# A nanobody against a TetR-type protein from Bacillales

A glutamate on a loop of the target, a TetR-type helix-turn-helix protein from Bacillales, offers its charge to the starting nanobody beside a stretch of hydrophobic helix. Every structure and binding effect here is a model's informed guess, not a measurement.

Target: MSPRVSKEHLKQRRADILEAARQVFIEHGYEHTTMKHVMEAADVSRGGLYQYFSNKEDLFEALLEEGLTEETEDSLEKVESYWSLLMQLLFGEDGSPDTEMDPLAPSKLEFFITGRNDERRRAYGEKRYEMGLRIYDDLIKRGQKSGEFSDRYDSELVARSIITFIDGLALDHAILPDEKVKLKEQSALFVDYLKMALDVSSS

Starting nanobody: QVQLQESGGGLVQPGGSLRLSCAASGTSSLSFYVGWYRQAPGKERELVASIHGFRGLKYAESVEGRFTISRDNVKNTLYLQMNSLKPEDTAMYYCRDVLSNSWGQGTQVTVSS

The two are predicted to dock like this:
Amino acid sequence: MSPRVSKEHLKQRRADILEAARQVFIEHGYEHTTMKHVMEAADVSRGGLYQYFSNKEDLFEALLEEGLTEETEDSLEKVESYWSLLMQLLFGEDGSPDTEMDPLAPSKLEFFITGRNDERRRAYGEKRYEMGLRIYDDLIKRGQKSGEFSDRYDSELVARSIITFIDGLALDHAILPDEKVKLKEQSALFVDYLKMALDVSSS
Amino acid sequence: QVQLQESGGGLVQPGGSLRLSCAASGTSSLSFYVGWYRQAPGKERELVASIHGFRGLKYAESVEGRFTISRDNVKNTLYLQMNSLKPEDTAMYYCRDVLSNSWGQGTQVTVSS
Repeated sequence: MSPRVSKEHLKQRRADILEAARQVFIEHGYEHTTMKHVMEAADVSRGGLYQYFSNKEDLFEALLEEGLTEETEDSLEKVESYWSLLMQLLFGEDGSPDTEMDPLAPSKLEFFITGRNDERRRAYGEKRYEMGLRIYDDLIKRGQKSGEFSDRYDSELVARSIITFIDGLALDHAILPDEKVKLKEQSALFVDYLKMALDVSSS
Repeated sequence: QVQLQESGGGLVQPGGSLRLSCAASGTSSLSFYVGWYRQAPGKERELVASIHGFRGLKYAESVEGRFTISRDNVKNTLYLQMNSLKPEDTAMYYCRDVLSNSWGQGTQVTVSS
């Protein structure tokens, strides 16, 4: 049984490989990362890696899919504040403008931009965009229906502006030193823009 | 309304492993923003690991590299694999659906030297 492992052990090995790969992609970017870099970082043989992932694109997509669900959730109906939920979607648990960006964000941007002429990668990118759009749009629509948000602007357009802002920050992070991104300041200003667009009371 | 039930806690020696499960039931499935939290005696409840559908995975610094959060969408279950456990990991562990602000009752993890 030493060469064979339990179902739980196989899941753990796959997760360990993905975590090592995350660090490699953060360090080298998508284009310069090789399967050999991942083998070395994960301390696995070629057979050990290719058992789980056939190529770099499969590996990176698996990393991006880690933890995602495609389900639209009725749980959006049972929130105390749609504004609070929007801040959690944008900035995480406490809803405060972050001082840290996802370090993988530049590699994600690279992956989709350099793949813009590849049918598989374009289809995947479009799918992920639509998932994000639906969630922000649905949240904003619910806030408008409840009276918490103004309906002055179309909810889909506001949702698109949020995605554009997030992607713009990923670009800034990719090309600027961290201190020049002004992540906290830009995020706080964007929150003010959203408050004005949705007519949310300042606190 | 999602209802959450944790299992898999117990007593383990330092360096050991445990796998926590959080089964979701009720009228809704787990949302895409879920996590594990813990509370040690006399301390505030803290995030251990989370899955956010748009921001990705997040781990507390104290558990990074040792713990792995995952989920099984078919079973509607959230997992926490805890390896290389230390006495300071001793706490009550809670699963949470962040979007609905739903909490489980908790499962005790005790790492005794």

That glutamate is target Glu93. Numbering is sequential along each chain, not an antibody scheme. Mutations are always in the nanobody, and each mutant is built from and compared with the current lead, initially the starting design. They carry forward only where stated.

## The three CDRs and the target's loops

Problem: What does Leu30Phe/His52Asn/Gly53Ile/Ser100Thr do?

Solution: Predicted affinity falls sharply, and no reliable complex emerges. In the lead, CDR2's His52 hydrogen-bonds to the backbone of target Gln88 and Leu89, while the other positions make little contact. Losing His52 is a plausible cause, though not isolated.

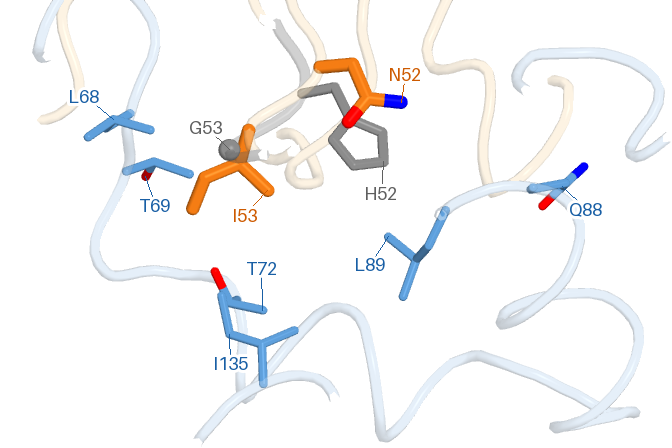
His52Asn and Gly53Ile near target Leu68, Gln88 and Leu89, with old side chains gray, new ones orange and target residues blue. Throughout, dashed lines are the polar contacts of just the one model drawn; the discussion ignores those that don't recur across predictions.

Problem: How does Thr27Tyr/Ile51Gly/Gly53Ser/Leu99Ile fare?

Solution: It is predicted to weaken binding greatly. Ile51 originally rests on target Gly67, and Leu99 on target Leu85. The mutant cannot be placed confidently, so the cause stays open.

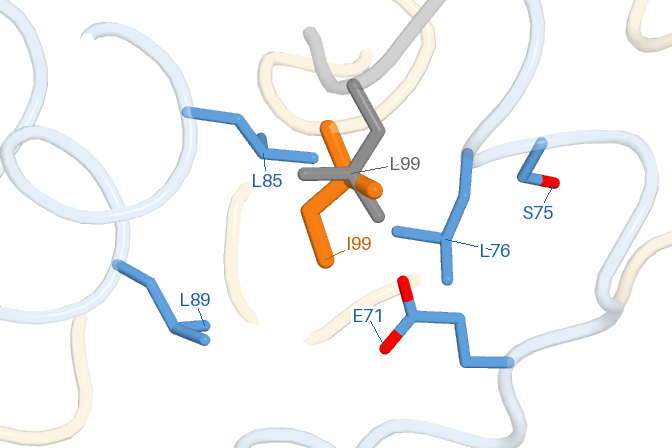
Leu99Ile near target Ser75, Leu85 and Leu89.

Problem: What about Ser100Thr alone, in CDR3?

Solution: Predicted affinity holds level. Serine has no steady partner, whereas threonine touches target Ser75, and the nanobody's Lys58 gains a salt bridge to target Glu100. Neither contact brings an evident benefit.

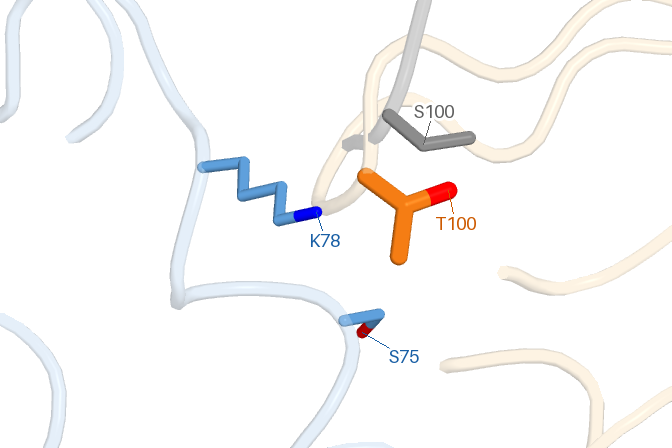
Ser100Thr near target Ser75 and Lys78.

Problem: And Leu99Ile alone, next door?

Solution: Binding is predicted to stay about the same. Isoleucine keeps target Leu85 and adds target Ser75, while Ile51 leaves target Gly67. Either hydrophobic shape seems acceptable.

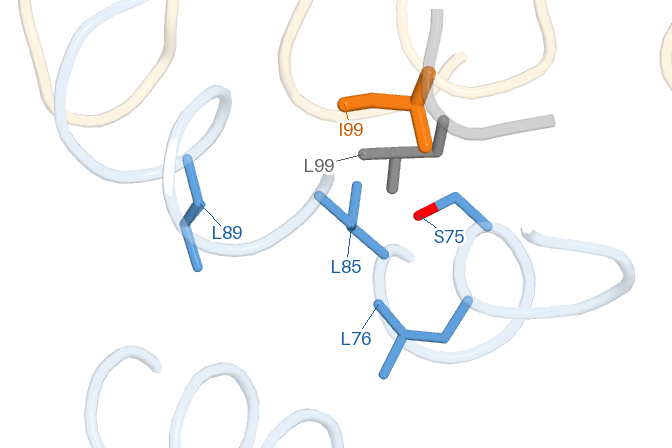
Leu99Ile near target Ser75, Leu76, Leu85 and Leu89.

Problem: What follows from Gly53Ile alone, in CDR2?

Solution: Predicted affinity rises, and this mutant becomes the current lead. Glycine only grazes target Leu68; isoleucine packs against it, and neighboring Phe54 gains target Tyr136. The new side chain probably fills vacant hydrophobic space.

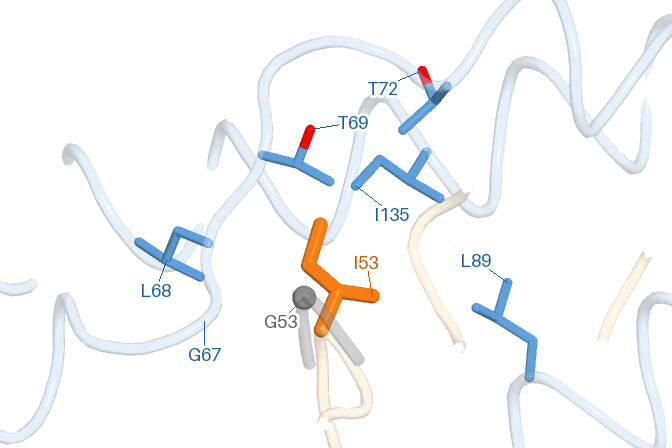
Gly53Ile near target Leu68, Leu89 and Ile135.

Problem: What does Ser31His do in CDR1?

Solution: It is predicted to weaken binding. Serine brushes target Thr69 and Ser75, whereas histidine lies against target Glu71. Phe32 gains target Glu71 and Ile135, and Ile51 loses target Gly67. These contacts do not readily explain the decline.

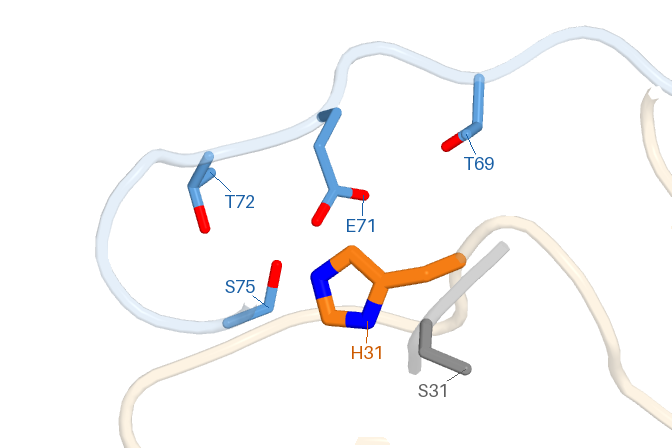
Ser31His near target Thr69, Glu71 and Ser75.

## Around target Leu85, Leu89 and Glu93

Problem: How does Ser28Gly/Tyr33His/Ile53Leu/Leu57Asn compare?

Solution: Predicted affinity falls steeply, with no dependable pose. The mutations disturb Ser28 at target Asp74, Tyr33 at target Gly92 and Glu93, and Ile53 at target Leu68; Leu57 is peripheral. Their effects cannot be separated.

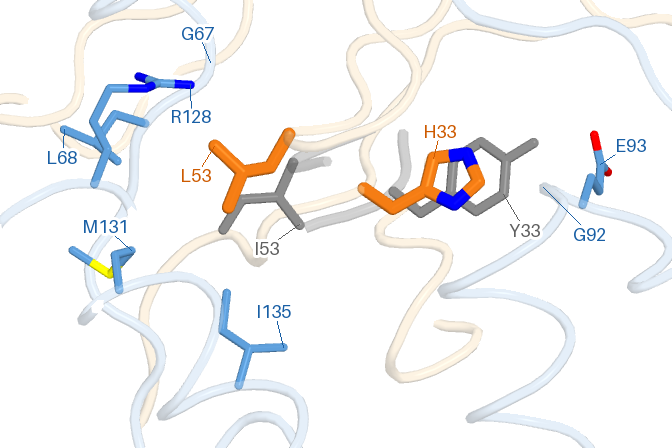
Ile53Leu and Tyr33His near target Leu68, Gly92, Glu93 and Ile135.

Problem: What happens with Tyr33Gly in CDR1?

Solution: Binding is predicted to weaken greatly. Tyrosine covers target Gly92 and Glu93 and hydrogen-bonds to the latter's backbone; glycine holds nothing. The nanobody's Tyr37 also loses its hydrogen bond to target Glu93, although Ser50 gains one. Position 33 probably needs some bulk.

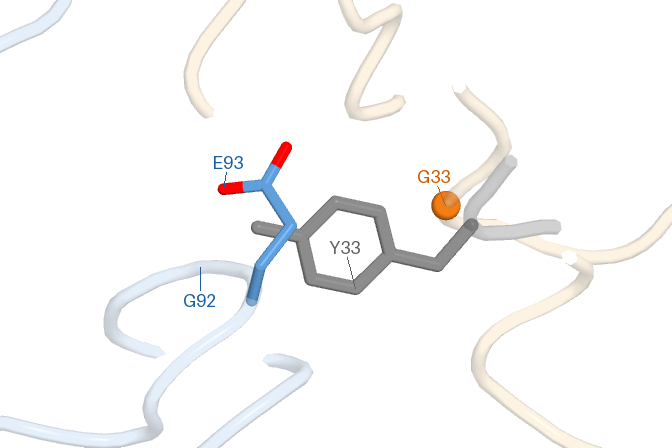
Tyr33Gly beside target Gly92 and Glu93.

Problem: And Leu99Gly in CDR3?

Solution: Predicted affinity falls a long way, and the pose becomes uncertain. Leucine lies against target Leu85 and Gln88. Since isoleucine is tolerated, a side chain that reaches this helix seems to matter, though glycine may also loosen the loop.

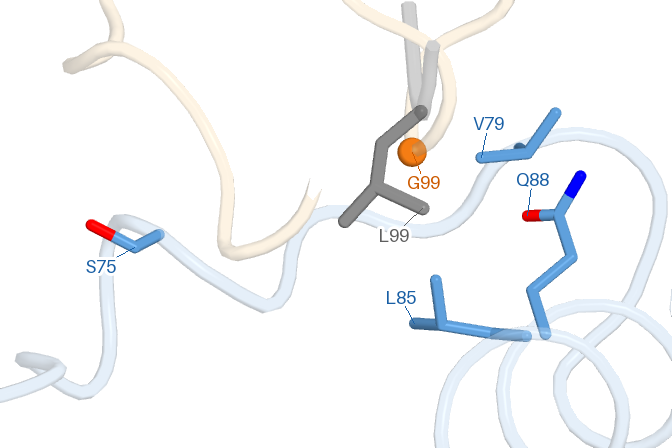
Leu99Gly near target Val79, Leu85 and Gln88.

Problem: What does Ile51His do in CDR2?

Solution: It is predicted to weaken binding. Both side chains touch target Gly67, but Phe32 loses target Ser75. The more polar ring may shift the neighboring loops, though the contacts say little.

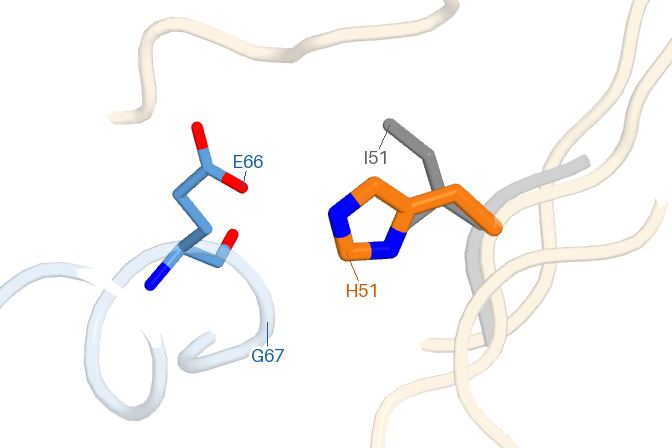
Ile51His beside target Glu66 and Gly67.

Problem: What comes of Ser28Asn/Ser29Arg/Phe32Arg/Leu99Asn?

Solution: Predicted affinity falls heavily, leaving no credible complex. In the lead, Phe32 packs against target Ser75, Leu85 and Leu89, and Leu99 shares target Leu85. Polar replacements probably suit these leucines poorly, but no single mutation can be blamed.

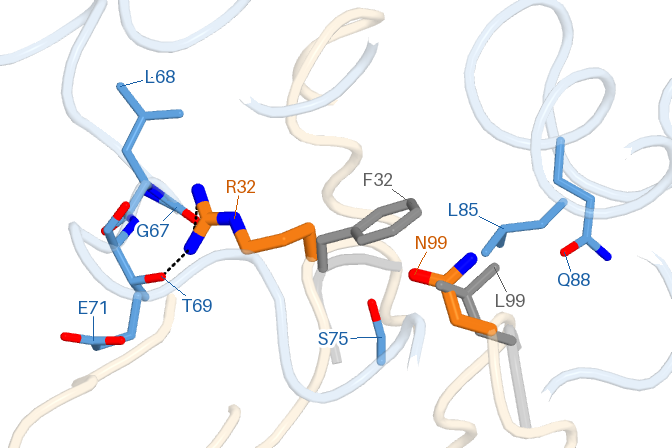
Phe32Arg and Leu99Asn near target Glu71, Ser75, Leu85 and Gln88.

Problem: What is the effect of His52Asp in CDR2?

Solution: This one mutation is predicted to weaken binding severely, and the pose is no longer reliable. Histidine packs on target Leu89 and hydrogen-bonds to the backbone there and at target Gln88. Aspartate lacks the ring, cannot normally donate to backbone carbonyls, and may be repelled by the acidic surface nearby.

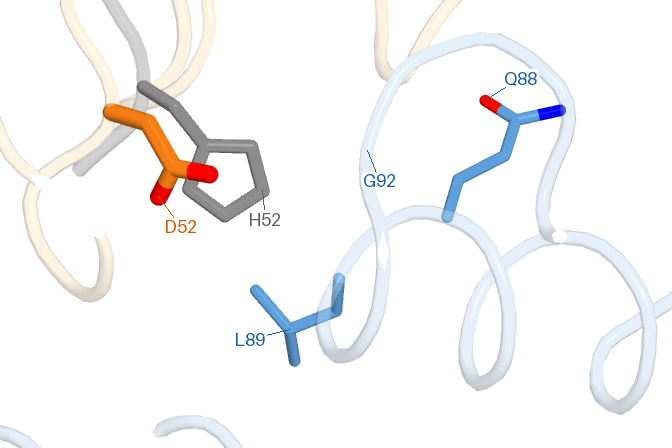
His52Asp beside target Gln88, Leu89 and Gly92.

Problem: How does Ser29Val/Ser31Arg/Phe54Tyr/Arg96Lys perform?

Solution: Predicted affinity falls sharply, without a trustworthy pose. The lead's Phe54 nestles among target Leu89, Gly132, Ile135 and Tyr136, where a hydroxyl might fit badly. Arg96, which forms a salt bridge with target Glu93, also changes, so the cause is unresolved.

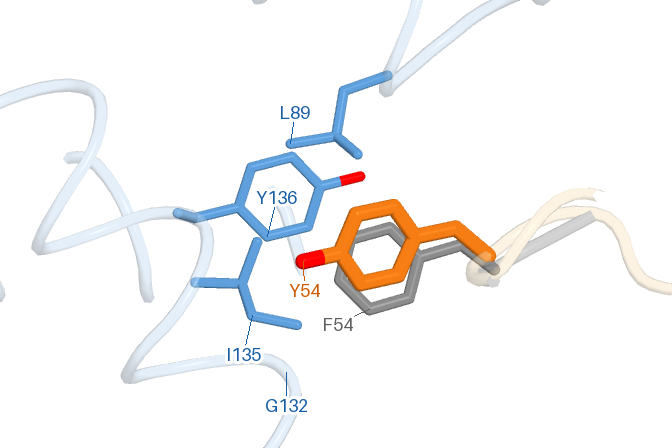
Phe54Tyr, laid onto the earlier design's pose, among target Leu89, Gly132, Ile135 and Tyr136.

Problem: What about Ser28His/Tyr33Lys/Arg55Lys/Leu99Met?

Solution: Binding is predicted to weaken greatly, and the mutant cannot be placed reliably. The lead's Arg55 hydrogen-bonds to the backbone of target Leu90, lies on target Phe91 and pairs with target Asp98. Lysine keeps the charge without the flat guanidinium group, but the other mutations could equally be responsible.

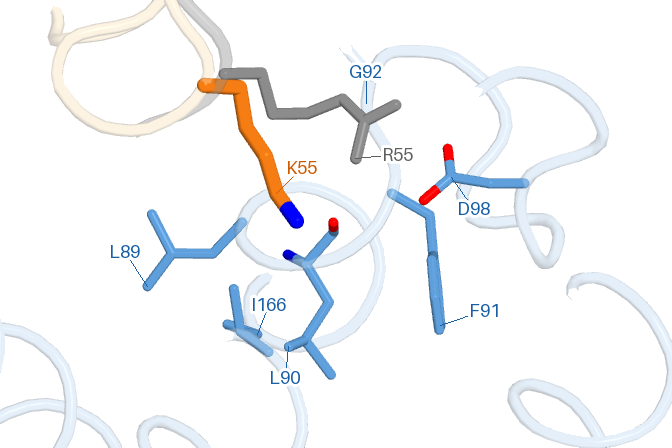
Arg55Lys, laid onto the earlier design's pose, near target Leu90, Phe91 and Asp98.

Problem: What happens with Tyr33Ile?

Solution: Predicted affinity rises, making this the current lead. Isoleucine packs on target Gln88 in place of Gly92 and Glu93. The nanobody's Ser50 now hydrogen-bonds to target Glu93 and His52 reaches target Gly92, while Tyr37 and Arg96 lose their bonds to the glutamate. A compact hydrophobic side chain may allow a closer fit while keeping the packing that glycine lacks.

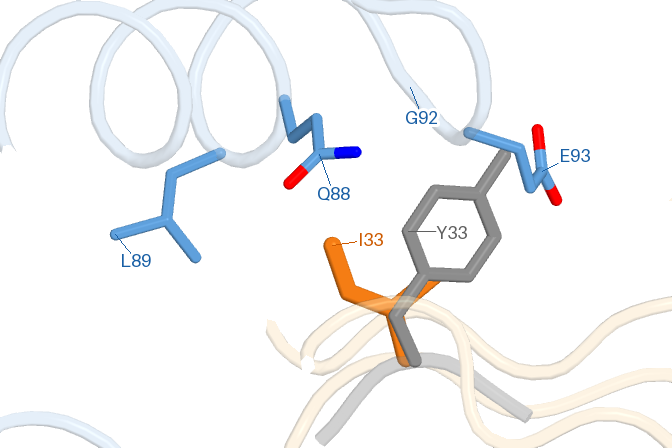
Tyr33Ile near target Gln88, Leu89, Gly92 and Glu93.

## CDR3 and the interface rim

Problem: What does Ser100Thr do in this background?

Solution: Predicted affinity is essentially unchanged. Neither serine nor threonine makes a lasting contact, so the extra methyl group apparently has little to meet.

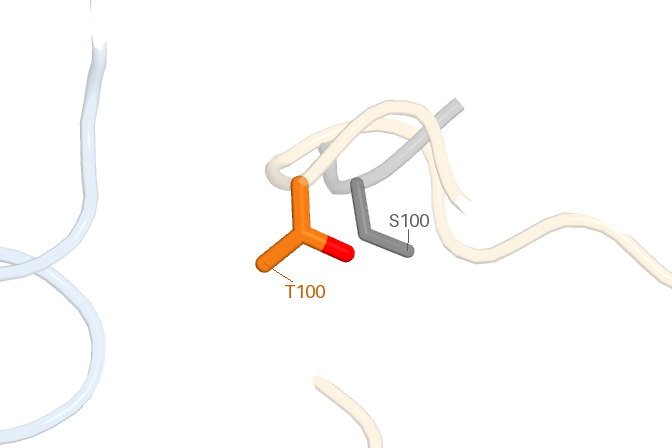
Ser100Thr, with no target residue close enough to draw.

Problem: How does Ser29Asn/Ile33Ser/Ser50Met/Val98Thr fare?

Solution: It is predicted to weaken binding greatly, with no convincing pose. Ile33 originally meets target Gln88, while Ser50 and Val98 meet target Glu93. Losing both hydrophobic packing and the serine's hydroxyl may be the cause, though neither is tested alone.

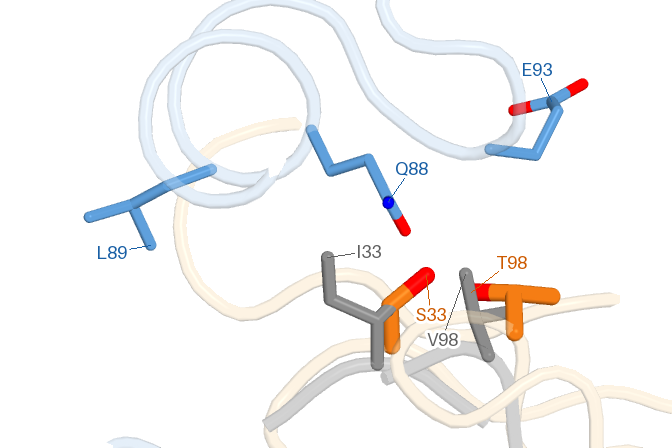
Val98Thr and Ile33Ser near target Gln88, Leu89 and Glu93.

Problem: What results from Leu30Phe/Val34Ala/Tyr59Arg/Leu99Lys?

Solution: Predicted affinity rises, and the mutant becomes the current lead. Lys99 keeps leucine's contact with target Leu85, adds target Val79, and hydrogen-bonds to the backbone of target Ser75, Glu77 and Glu80. Arg59 forms a salt bridge with target Glu19, which tyrosine only skims, while Arg55 loses its bridge to target Asp98. Positions 30 and 34 have no steady contact before or after. The new cations plausibly suit this acidic surface, but the credit belongs to the set.

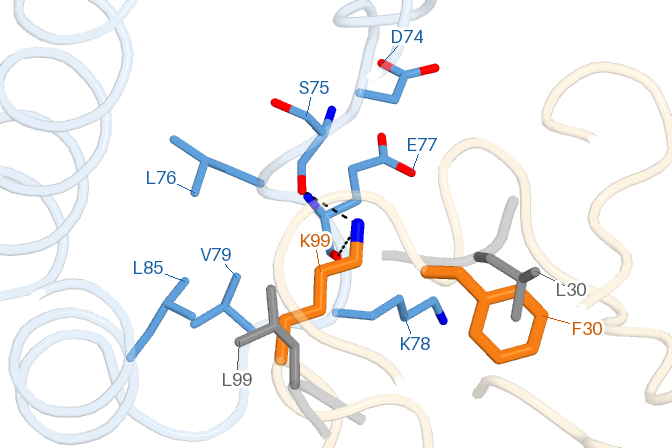
Leu99Lys and Leu30Phe near target Ser75, Glu77, Val79 and Leu85.

## The whole interface

The best design overall carries Leu30Phe/Tyr33Ile/Val34Ala/Gly53Ile/Tyr59Arg/Leu99Lys. Its predicted affinity is far above that of the start, and its interface is modelled with confidence.

Final nanobody: QVQLQESGGGLVQPGGSLRLSCAASGTSSFSFIAGWYRQAPGKERELVASIHIFRGLKRAESVEGRFTISRDNVKNTLYLQMNSLKPEDTAMYYCRDVKSNSWGQGTQVTVSS

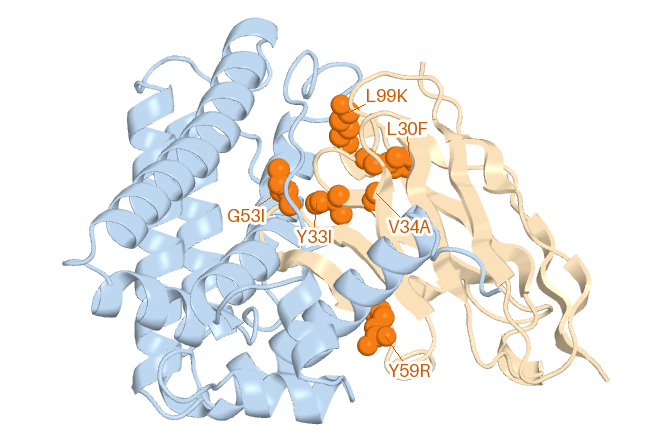
The final complex, with the target pale blue, the nanobody pale orange and side chains that differ from the start as orange spheres.

The predictions favor a hydrophobic center, with the nanobody's Phe32, Ile53 and Phe54 covering target Leu68, Leu85, Leu89, Ile135 and Tyr136. Beside it they favor His52 bonding to the backbone of target Gln88, a compact hydrophobic residue at position 33, and the Ser50 hydroxyl facing target Glu93.

Position 99 appears to need enough side chain to reach target Leu85. Lysine there and arginine at 59 suit the acidic rim, although they are tested only within a larger set, and Arg55 keeps its hold on the backbone of target Leu90. Position 100 accepts serine or threonine. The predictions argue against glycine at 33 or 99, aspartate at 52, histidine at 31 or 51, and replacing several central contacts at once.